Researcher: The target is immunity protein 35 of a polymorphic toxin system from Pseudonocardiaceae, or possibly one domain of it. The binder is an antibody Fv.

Target sequence: MTDEEREWVAEEAPRMFAVVERDPEFQVAAWGLAFEDSAQVVSEDGTVRMNLQGPESCLHLFRGSELMWLDDVPHVPAACLPDHQVRPG

Starting design: VH: QVQLVQSGAEVKKPGSSVKVSCKASGGSIRNHAHSWVRQAPGQGLEWMGWIVLLYGAFNYAQKFQGRVIITADESSNTAYMELNSLKSEDTAVYYCAKLANDYEGYDTDIGETWIDIWGQGTMVTVSS VL: DIVLTQTPLSLPVSLGDQASISCRSSQSVLSNHGNIMLHWYLQKPGQSPKLLIYKASNRYSGVPDRFSGSGSGTDFTLKISRVEAEDLGVYFCSQTNRYGDITFGAGTKLELK

Folding the sequences together gives this model.
């Protein structure tokens, strides 16, 4: 696998996102891949598959939810992280 | 009030396909979610899937994945269910259904729905 | 997968009787927004199902007040205070999960003795 091949695949990849809910507790409702004119969305455990015209449609299908784009979450070594908590879903 | 009128009964051979239509009146199919449910003779009700035309969104019950296609056409105000690779156990009455919720406008919230309006049903018989 | 168990499967009655039909779910049917997503349908002979009760206790428009629904958690009941001939048929409970997946109980046939 050349570096050029890897970079081309990375540039062509759909963006990955999570549909998250904060009430009553923070949890992942669904996982998604965003394509130019559609989104593929699966339930948290992967057993239900939905097809949408775009990622923002999730905000209507899962009222009160938010989109969390996962390609914007940096990798940070554990020694550099401040103390914080992520509530289990 | 929305009314749903389905296409007529069909007799099919095993291995073939059927496409049942469901014309809505009294409201646009874009304004609510639609579902399909079937009932084999003398049996209970079995959910097949839903579509929300506004979001280009659909979901199929696992049993029908790969065999069912649920679509809708806004210009004709008609929903469709196509079932492929028919078997004798697919003999059933097929119902189209409108989903309702407590919310107005374009907000569907698929997990907050129930069926409020049913079509009259379409008998599909699969026999050699 | 949420399984709905209806009892009894057959309920013989005389006209004027009170009737009570049970639906038990294998899991909570409470939505993320606090709604009880348990519904009741009646299918009269030769007809499509029709909505009676949605969200456990709300009568659908045009449904007579002799029908009432109740319950919480996983145990739900449909009651008919005085059975009329037009009430005969098969009663189904139903639930909707967070992804819009629907399941039905096996049905309870309300029939004359």
């Amino acid at each position: 696998m050349t570096d050029e091949e890897r970079e081309w695949v990375a540039e062509e990849a759909p963006r990955m996102f999570a549909v998250v809910e904060r009430d009553p507790e923070f949890q992942v409702a669904a996982w998604g891949l965003a394509f130019e004119d559609s989104a593929q969305v699966v339930s948290e455990d992967g057993t239900v598959r939905m097809n949408l015209q775009g990622p923002e449609s999730c905000l209507h299908l899962f009222r009160g939810s938010e989109l969390m784009w996962l390609d914007d979450v940096p990798h940070v070594p554990a020694a550099c992280l401040p103390d914080h908590q992520v509530r289990p879903g | 009030q929305v009314q749903l009128v389905q296409s007529g009964a069909e007799v099919k051979k095993p291995g073939s396909s059927v496409k049942v239509s469901c014309k809505a009146s009294g409201g646009s199919i874009r304004n609510h979610a639609h579902s399909w449910v079937r009932q084999a003779p003398g049996q209970g009700l079995e959910w097949m899937g839903w579509i929300v035309l506004l979001y280009g969104a659909f979901n199929y019950a696992q049993k029908f994945q790969g065999r069912v296609i649920i679509t809708a056409d806004e210009s004709s105000n008609t929903a469709y269910m196509e079932l492929n690779s028919l078997k004798s156990e697919d003999t059933a009455v097929y119902y189209c259904a409108k989903l309702a919720n407590d919310y107005e406008g374009y907000d569907t919230d698929i997990g907050e729905t129930w069926i409020d309006i049913w079509g009259q049903g379409t008998m599909v018989t699969v026999s050699s | 997968d949420i399984v709905l168990t209806q009892t009894p499967l057959s309920l013989p009655v005389s006209l004027g009787d009170q009737a009570s039909i049970s639906c038990r779910s294998s899991q909570s049917v409470l939505s993320n927004h606090g709604n009880i997503m348990l519904h009741w349908y009646l299918q009269k002979p030769g007809q499509s199902p029709k909505l009676l009760i949605y969200k456990a206790s709300n009568r659908y428009s045009g449904v007579p007040d002799r029908f009432s629904g109740s319950g919480s958690g996983t145990d739900f009941t449909l009651k008919i205070s005085r059975v009329e001939a037009e009430d005969l048929g098969v009663y189904f409970c139903s639930q909707t999960n967070r992804y819009g997946d629907i399941t039905f109980g096996a049905g309870t046939k309300l029939e004359l003795k």

Where does the antibody sit?

Modeller: On a site that includes the target's strand from Val48 to Leu52, the helical residues His60 and Leu61, and the loop residues Phe62 and Arg63. Every structure and outcome here is a computational prediction, not an assay measurement. Antibody residues carry H: or L: for the heavy or light chain, target residues have no prefix, and numbering is sequential along each chain.

Researcher: What does H:L54I + H:Y55N do to the starting design?

Modeller: It is predicted to be deleterious. Originally, both CDR-H2 residues hydrogen-bond to Gln53 through their backbones, and H:Tyr55 rests against Ser57 and His60. The mutant cannot be placed reliably. Losing the ring may hurt, but the two mutations are not separated.

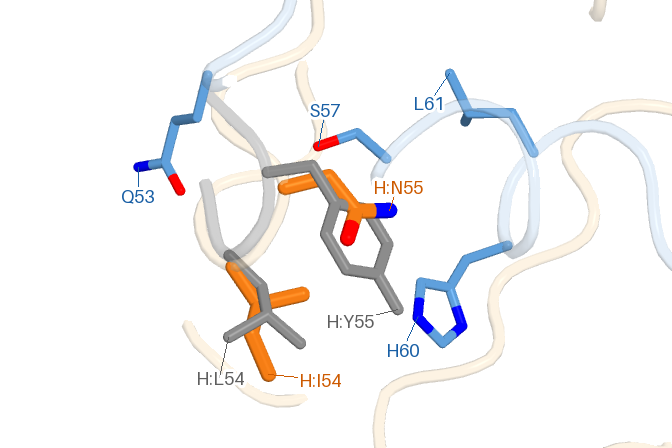
H:L54I + H:Y55N, with old side chains gray, new ones orange, and target residues Gln53, Ser57, His60 and Leu61 blue. Here and below, any dashes link polar atoms that lie close in one sampled model; a bond that most other predictions lack is treated as absent in the text.

Researcher: And H:V52D + H:G56E?

Modeller: Also deleterious in the prediction. H:Val52 grazes Leu61, while H:Gly56 lies lightly against Asn51, Leu52 and Gln53. No dependable complex emerges, so I can only infer that two carboxylates are awkward beside these leucines.

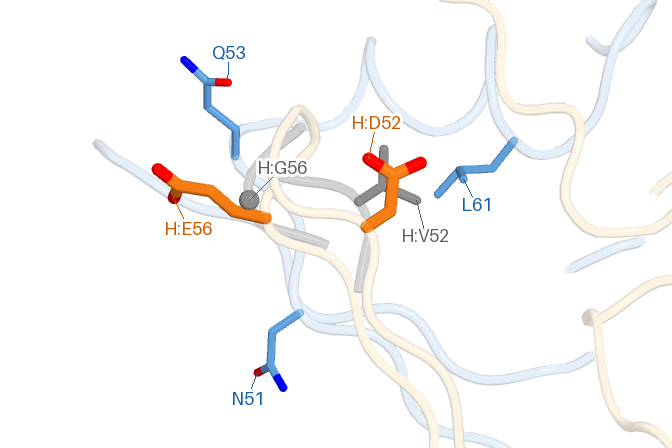
H:V52D + H:G56E with target residues Asn51, Gln53 and Leu61.

Researcher: What about H:Y103D + H:I110V + L:R98Q?

Modeller: The predicted effect is deleterious, so the starting design stays. There, H:Tyr103 hydrogen-bonds to Arg63, H:Ile110 pairs backbones with Leu61, and L:Arg98 forms a salt bridge with Glu21. Glutamine cannot keep that charge pairing, which may matter, but the new arrangement is too uncertain to interpret.

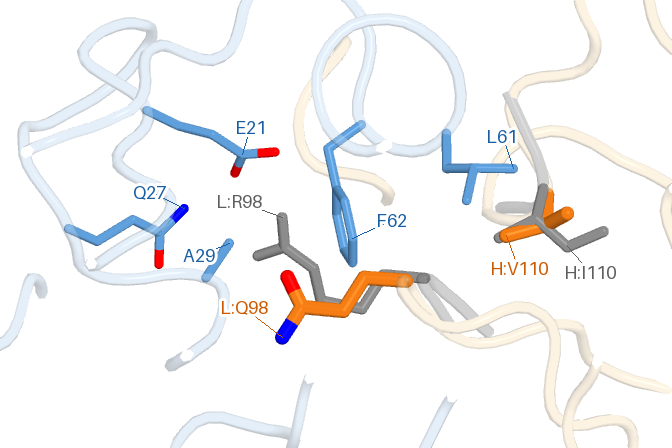
L:R98Q and H:I110V with target residues Glu21, Ala29, Leu61 and Phe62.

Researcher: How does H:Y103R fare alone?

Modeller: It is predicted to be neutral and is not kept. Arginine still lies against Arg63, but trades tyrosine's hydrogen bond for a close approach of two positive charges. The contacts don't explain why that is tolerated.

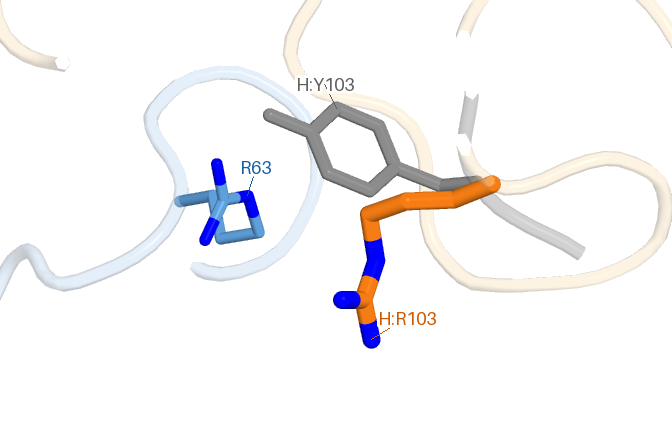
H:Y103R beside the target's Arg63.

Researcher: What happens with L:Y99W + L:D101A?

Modeller: This pair is predicted to be beneficial and gives the best design so far. In CDR-L3, L:Tyr99 touches Ser43 and Phe62 and hydrogen-bonds to the Ala29 backbone. Tryptophan gives up that bond but spreads across Ala29, Ala30, Ser43, Val48, Met50 and Phe62, a mostly nonpolar patch that plausibly suits a larger ring. L:Ala101 has no lasting contact, though removing a charge beside Val48 could also help.

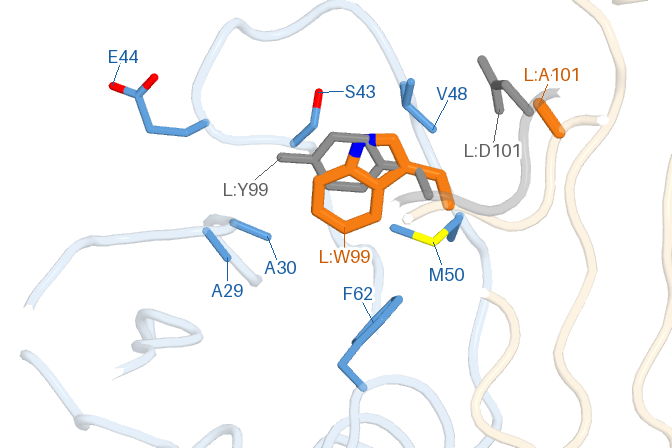
L:Y99W + L:D101A with target residues Ala29, Ala30, Ser43, Val48, Met50 and Phe62.

Researcher: Building on that, what does H:Y103I + H:G111I do?

Modeller: The prediction is neutral, and neither mutation carries forward. H:Ile111 settles against Leu61 and Phe62, where glycine only brushes Leu61. However, H:Ile103 lets go of Arg63, and CDR-H3 loses backbone hydrogen bonds to His60 and Leu61. Gains and losses may cancel.

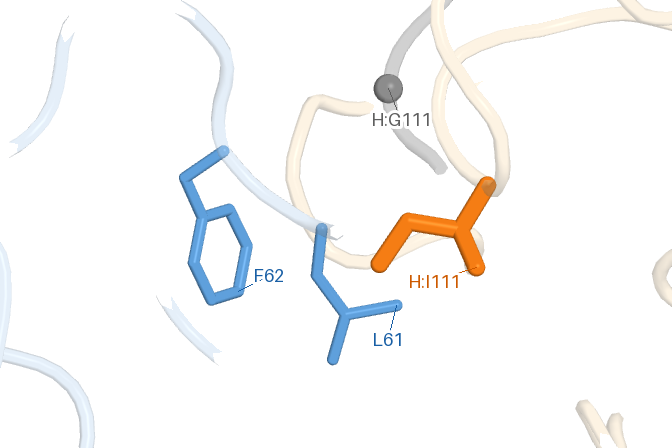
H:G111I with target residues Leu61 and Phe62, the old binder superimposed on the new pose.

Researcher: And H:F58S + H:I110V?

Modeller: Predicted neutral, so it is set aside. H:Ser58 keeps the backbone pairing with Asn51 and replaces ring packing with another hydrogen bond. H:Val110, like isoleucine, bonds to the Leu61 backbone and touches Phe62. Preserving those backbone bonds may be why smaller side chains suffice, despite some losses elsewhere.

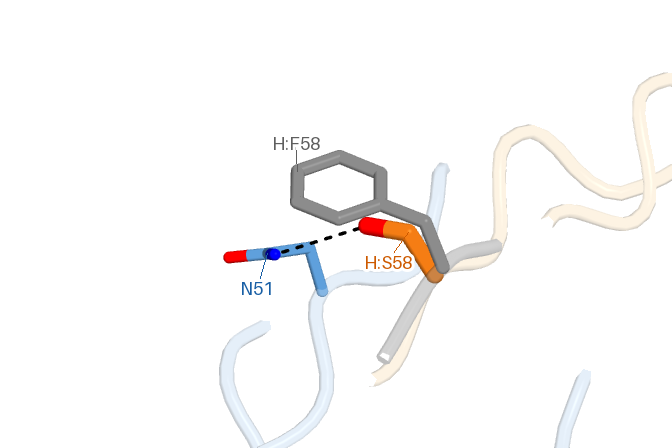
H:F58S beside the target's Asn51.

Researcher: What does L:A101Q bring?

Modeller: A predicted benefit, making this the best design so far. Glutamine reaches Val48, which alanine does not, and H:Asn59 gains a hydrogen bond to the Arg49 backbone. A longer, uncharged side chain seems to suit this end of the strand.

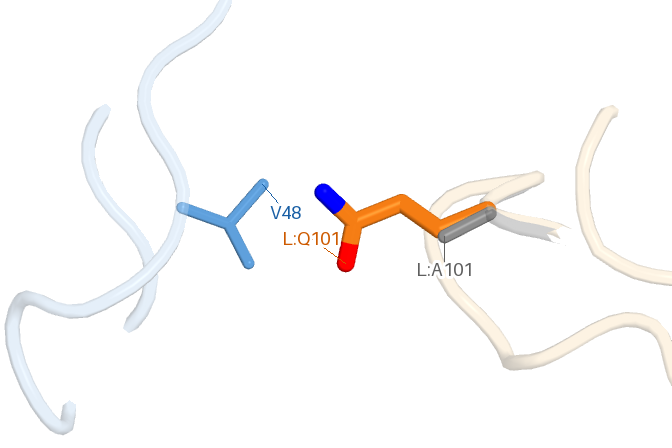
L:A101Q beside the target's Val48.

Researcher: How about H:T108R?

Modeller: It comes out neutral in the prediction and is not adopted. Threonine skims His60 and Leu61, whereas H:Arg108 pairs backbones with His60. Nearby, H:Asp109 gains a hydrogen bond to the Arg63 backbone, and H:Glu112 a salt bridge to Arg63. These extra polar contacts bring no evident advantage, perhaps because they replace good interactions with water.

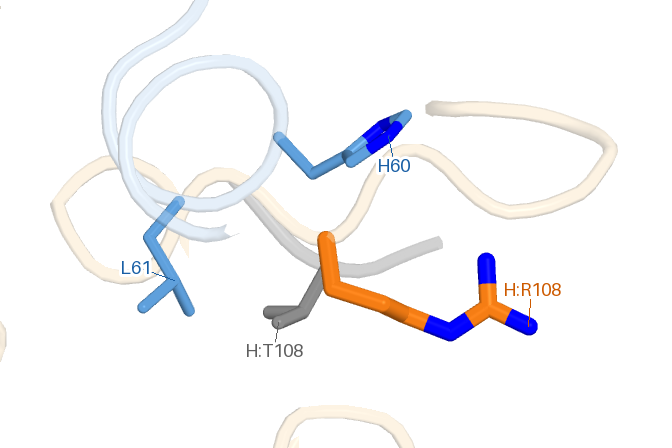
H:T108R with target residues His60 and Leu61.

Researcher: What comes of H:T108V + H:D109F + L:H33N?

Modeller: Together they are predicted to be beneficial, and all three enter the best design so far. H:Asp109 has a salt bridge to Arg63; phenylalanine gives it up and lies across His60, Leu61, Phe62 and Arg63. H:Val108 gains a backbone bond with His60. In CDR-L1, L:Asn33 still touches Arg63 but lacks histidine's hydrogen bond to its backbone. Broader packing may outweigh the polar losses, though this design cannot apportion credit.

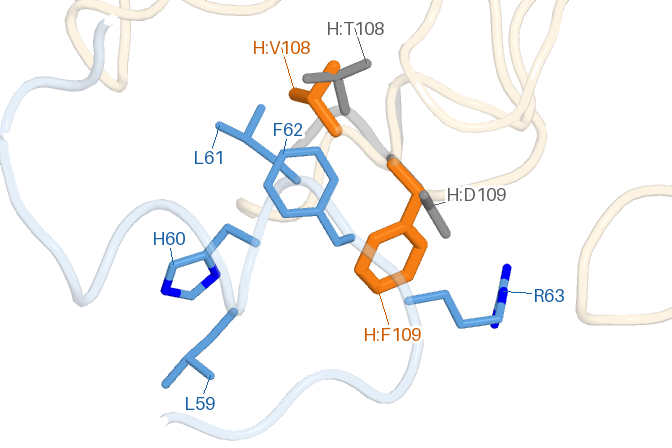
H:T108V + H:D109F with target residues Leu59 through Arg63.

Researcher: And H:A57S + H:I110Y on that background?

Modeller: That is predicted to be strongly deleterious and is dropped. H:Ser57 touches Leu52 as alanine does. H:Tyr110 meets Met50 and Leu61 but loses isoleucine's backbone bond to Leu61 and its contact with Phe62. Hydrogen bonds from H:Asn59 to Arg49 and H:Asp107 to His60 also disappear. The bulky ring may displace the loop, although a polar serine beside Leu52 could contribute.

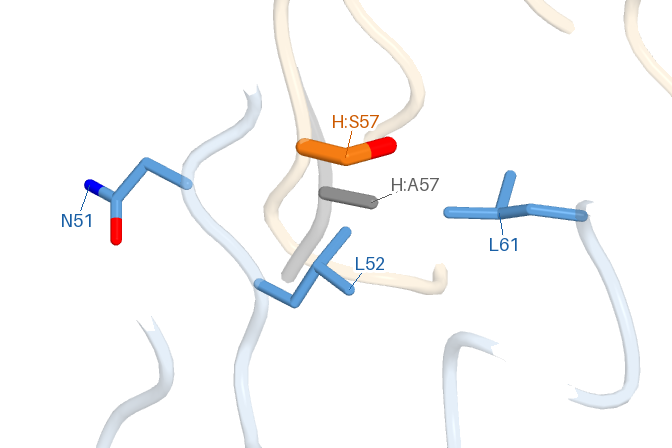
H:A57S with target residues Asn51, Leu52 and Leu61.

Researcher: What does the reversion H:F109D do by itself?

Modeller: Its predicted effect is strongly deleterious, so phenylalanine stays. Aspartate touches only Arg63, leaving His60, Leu61 and Phe62, and both H:Asp107 and H:Val108 lose their hydrogen bonds to His60. New salt bridges from H:Asp102 and H:Asp107 to Arg63 do not compensate. This isolates H:Phe109 as important, probably because its ring covers the surface and steadies the loop.

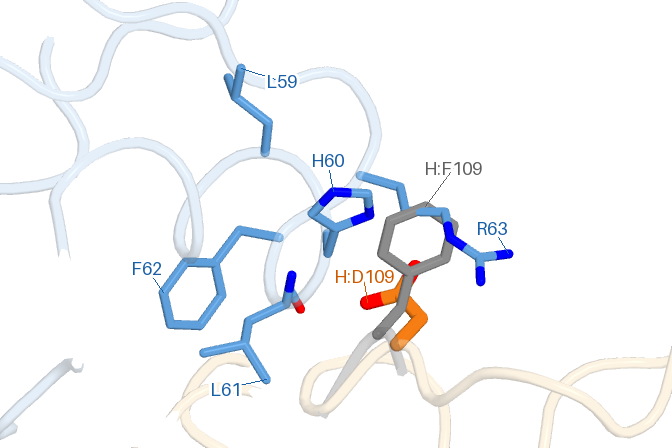
H:F109D with target residues Leu59 through Arg63.

Researcher: How does L:N33Y + L:W99Y compare?

Modeller: It is predicted to be deleterious and is not kept. L:Tyr33 adds a hydrogen bond to the Arg63 backbone. L:Tyr99 bonds to the backbones of Ala29 and Glu44 and retains most of tryptophan's packing, except against Ala29. Meanwhile, H:Val52 and H:Tyr55 lose Leu61, and H:Ile110 loses Phe62. Added hydrogen bonds apparently fail to repay lost nonpolar contact, though either mutation could be responsible.

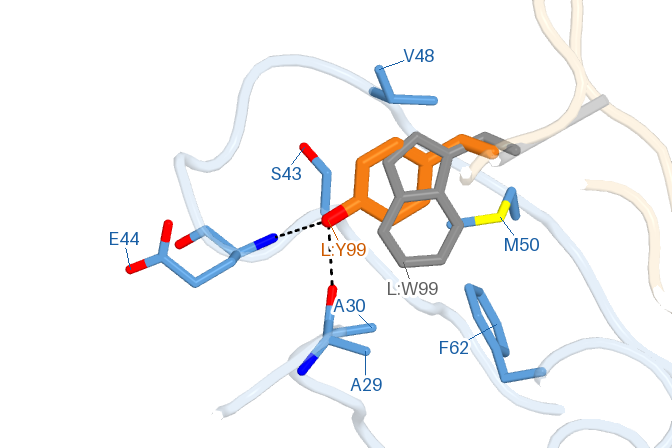
L:W99Y with target residues Ala29, Ser43, Glu44, Val48, Met50 and Phe62.

Researcher: What about H:L54V + L:R98K?

Modeller: Neutral, by the prediction, leaving the best design so far unchanged. H:Val54, like leucine, hardly meets Gln53, and L:Lys98 preserves the salt bridge to Glu21. Either positive side chain appears adequate there.

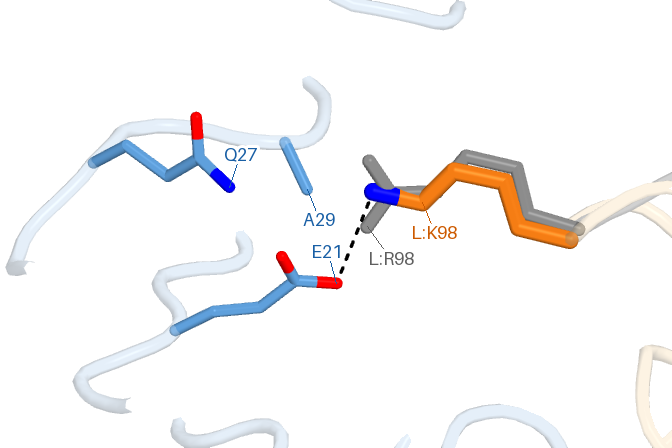
L:R98K with target residues Glu21, Gln27 and Ala29.

Researcher: And H:Y103E + H:I110L?

Modeller: The pair is predicted to be deleterious and is discarded. H:Glu103 replaces tyrosine's hydrogen bond to Arg63 with a salt bridge, and H:Leu110 keeps isoleucine's contacts while adding packing against Leu61. Yet H:Asp107 and H:Val108 lose their hydrogen bonds to His60, and H:Phe109 no longer rests on it. The local gains may come at the expense of the loop's fit around His60.

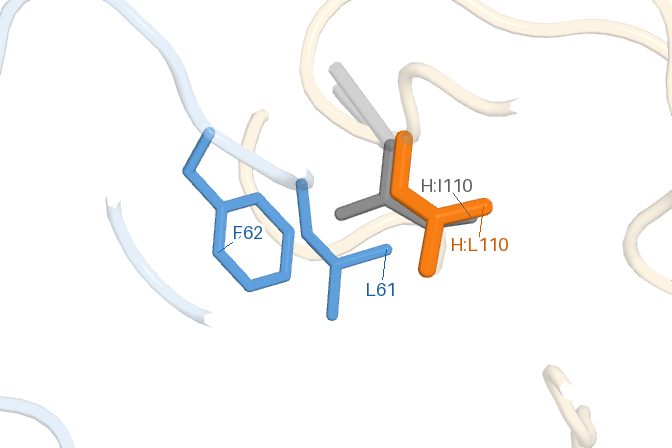
H:I110L with target residues Leu61 and Phe62.

Researcher: What is the effect of H:N59S + H:N101S?

Modeller: The prediction is beneficial, and this becomes the best design so far. H:Ser59 retains asparagine's hydrogen bond to the Arg49 backbone and its contact with Met50. Neither H:Asn101 nor H:Ser101 consistently touches the target. L:Trp99 regains Ala30, but the contacts offer little explanation otherwise.

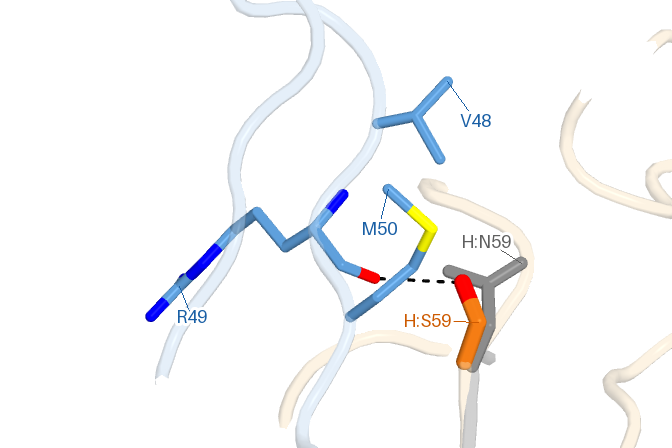
H:N59S with target residues Val48, Arg49 and Met50.

Researcher: How does H:A57Y + H:F109Y fare?

Modeller: It is predicted to be strongly deleterious. H:Tyr109 covers the same residues as phenylalanine. H:Tyr57 extends beyond Leu52 to Met50 and Leu61, while H:Trp50 and H:Ser59 both lose Met50. That suggests crowding in CDR-H2, although a cost from the hydroxyl of H:Tyr109 cannot be excluded.

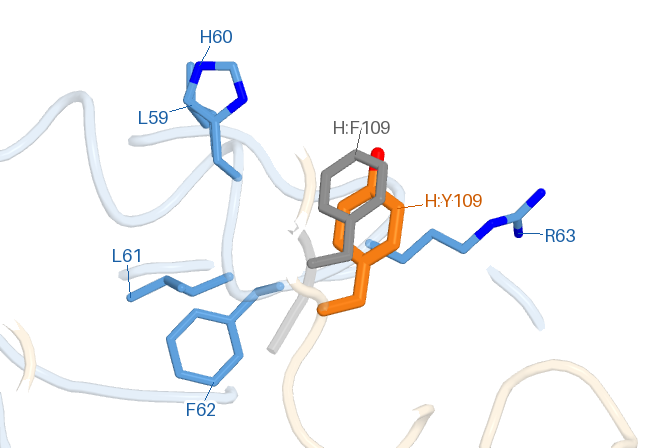
H:F109Y with target residues Leu59 through Arg63.

Researcher: Which design is best overall?

Modeller: The one carrying H:N59S + H:N101S + H:T108V + H:D109F + L:H33N + L:Y99W + L:D101Q. Relative to the start, this set is predicted to be strongly beneficial, and the interface is modelled with confidence.

Its sequence: VH: QVQLVQSGAEVKKPGSSVKVSCKASGGSIRNHAHSWVRQAPGQGLEWMGWIVLLYGAFSYAQKFQGRVIITADESSNTAYMELNSLKSEDTAVYYCAKLASDYEGYDVFIGETWIDIWGQGTMVTVSS VL: DIVLTQTPLSLPVSLGDQASISCRSSQSVLSNNGNIMLHWYLQKPGQSPKLLIYKASNRYSGVPDRFSGSGSGTDFTLKISRVEAEDLGVYFCSQTNRWGQITFGAGTKLELK

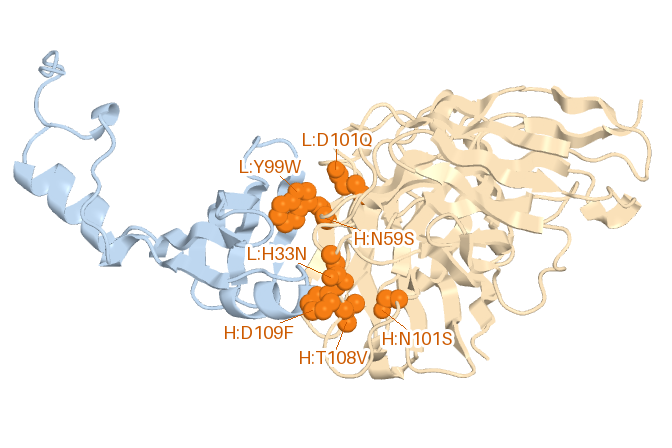
The whole final complex, with the target pale blue, the binder pale orange, and side chains that differ from the start as orange spheres.

Researcher: So what does this target want from a binder?

Modeller: The predictions favor broad nonpolar packing supported by backbone hydrogen bonds. The clearest case is H:Phe109 across His60 to Arg63. L:Trp99 is favored on the patch around Val48, Met50 and Phe62, though it never changes alone, and uncharged L:Gln101 improves on alanine beside Val48.

The favored design pairs the backbones of H:Tyr55 with Gln53, H:Phe58 with Asn51, H:Val108 with His60 and H:Ile110 with Leu61. It keeps a ring at H:55, a small alanine at H:57, a beta-branched residue at H:110 and a positive charge at L:98 facing Glu21. The side chains at H:58 and H:103 look more permissive.

The predictions argue most directly against aspartate at H:109. From combined mutations only, they also disfavor acids at H:52 and H:56, and tyrosine at H:57 or H:110. Extra salt bridges to Arg63 do not pay in these models when CDR-H3 loses its hold on His60.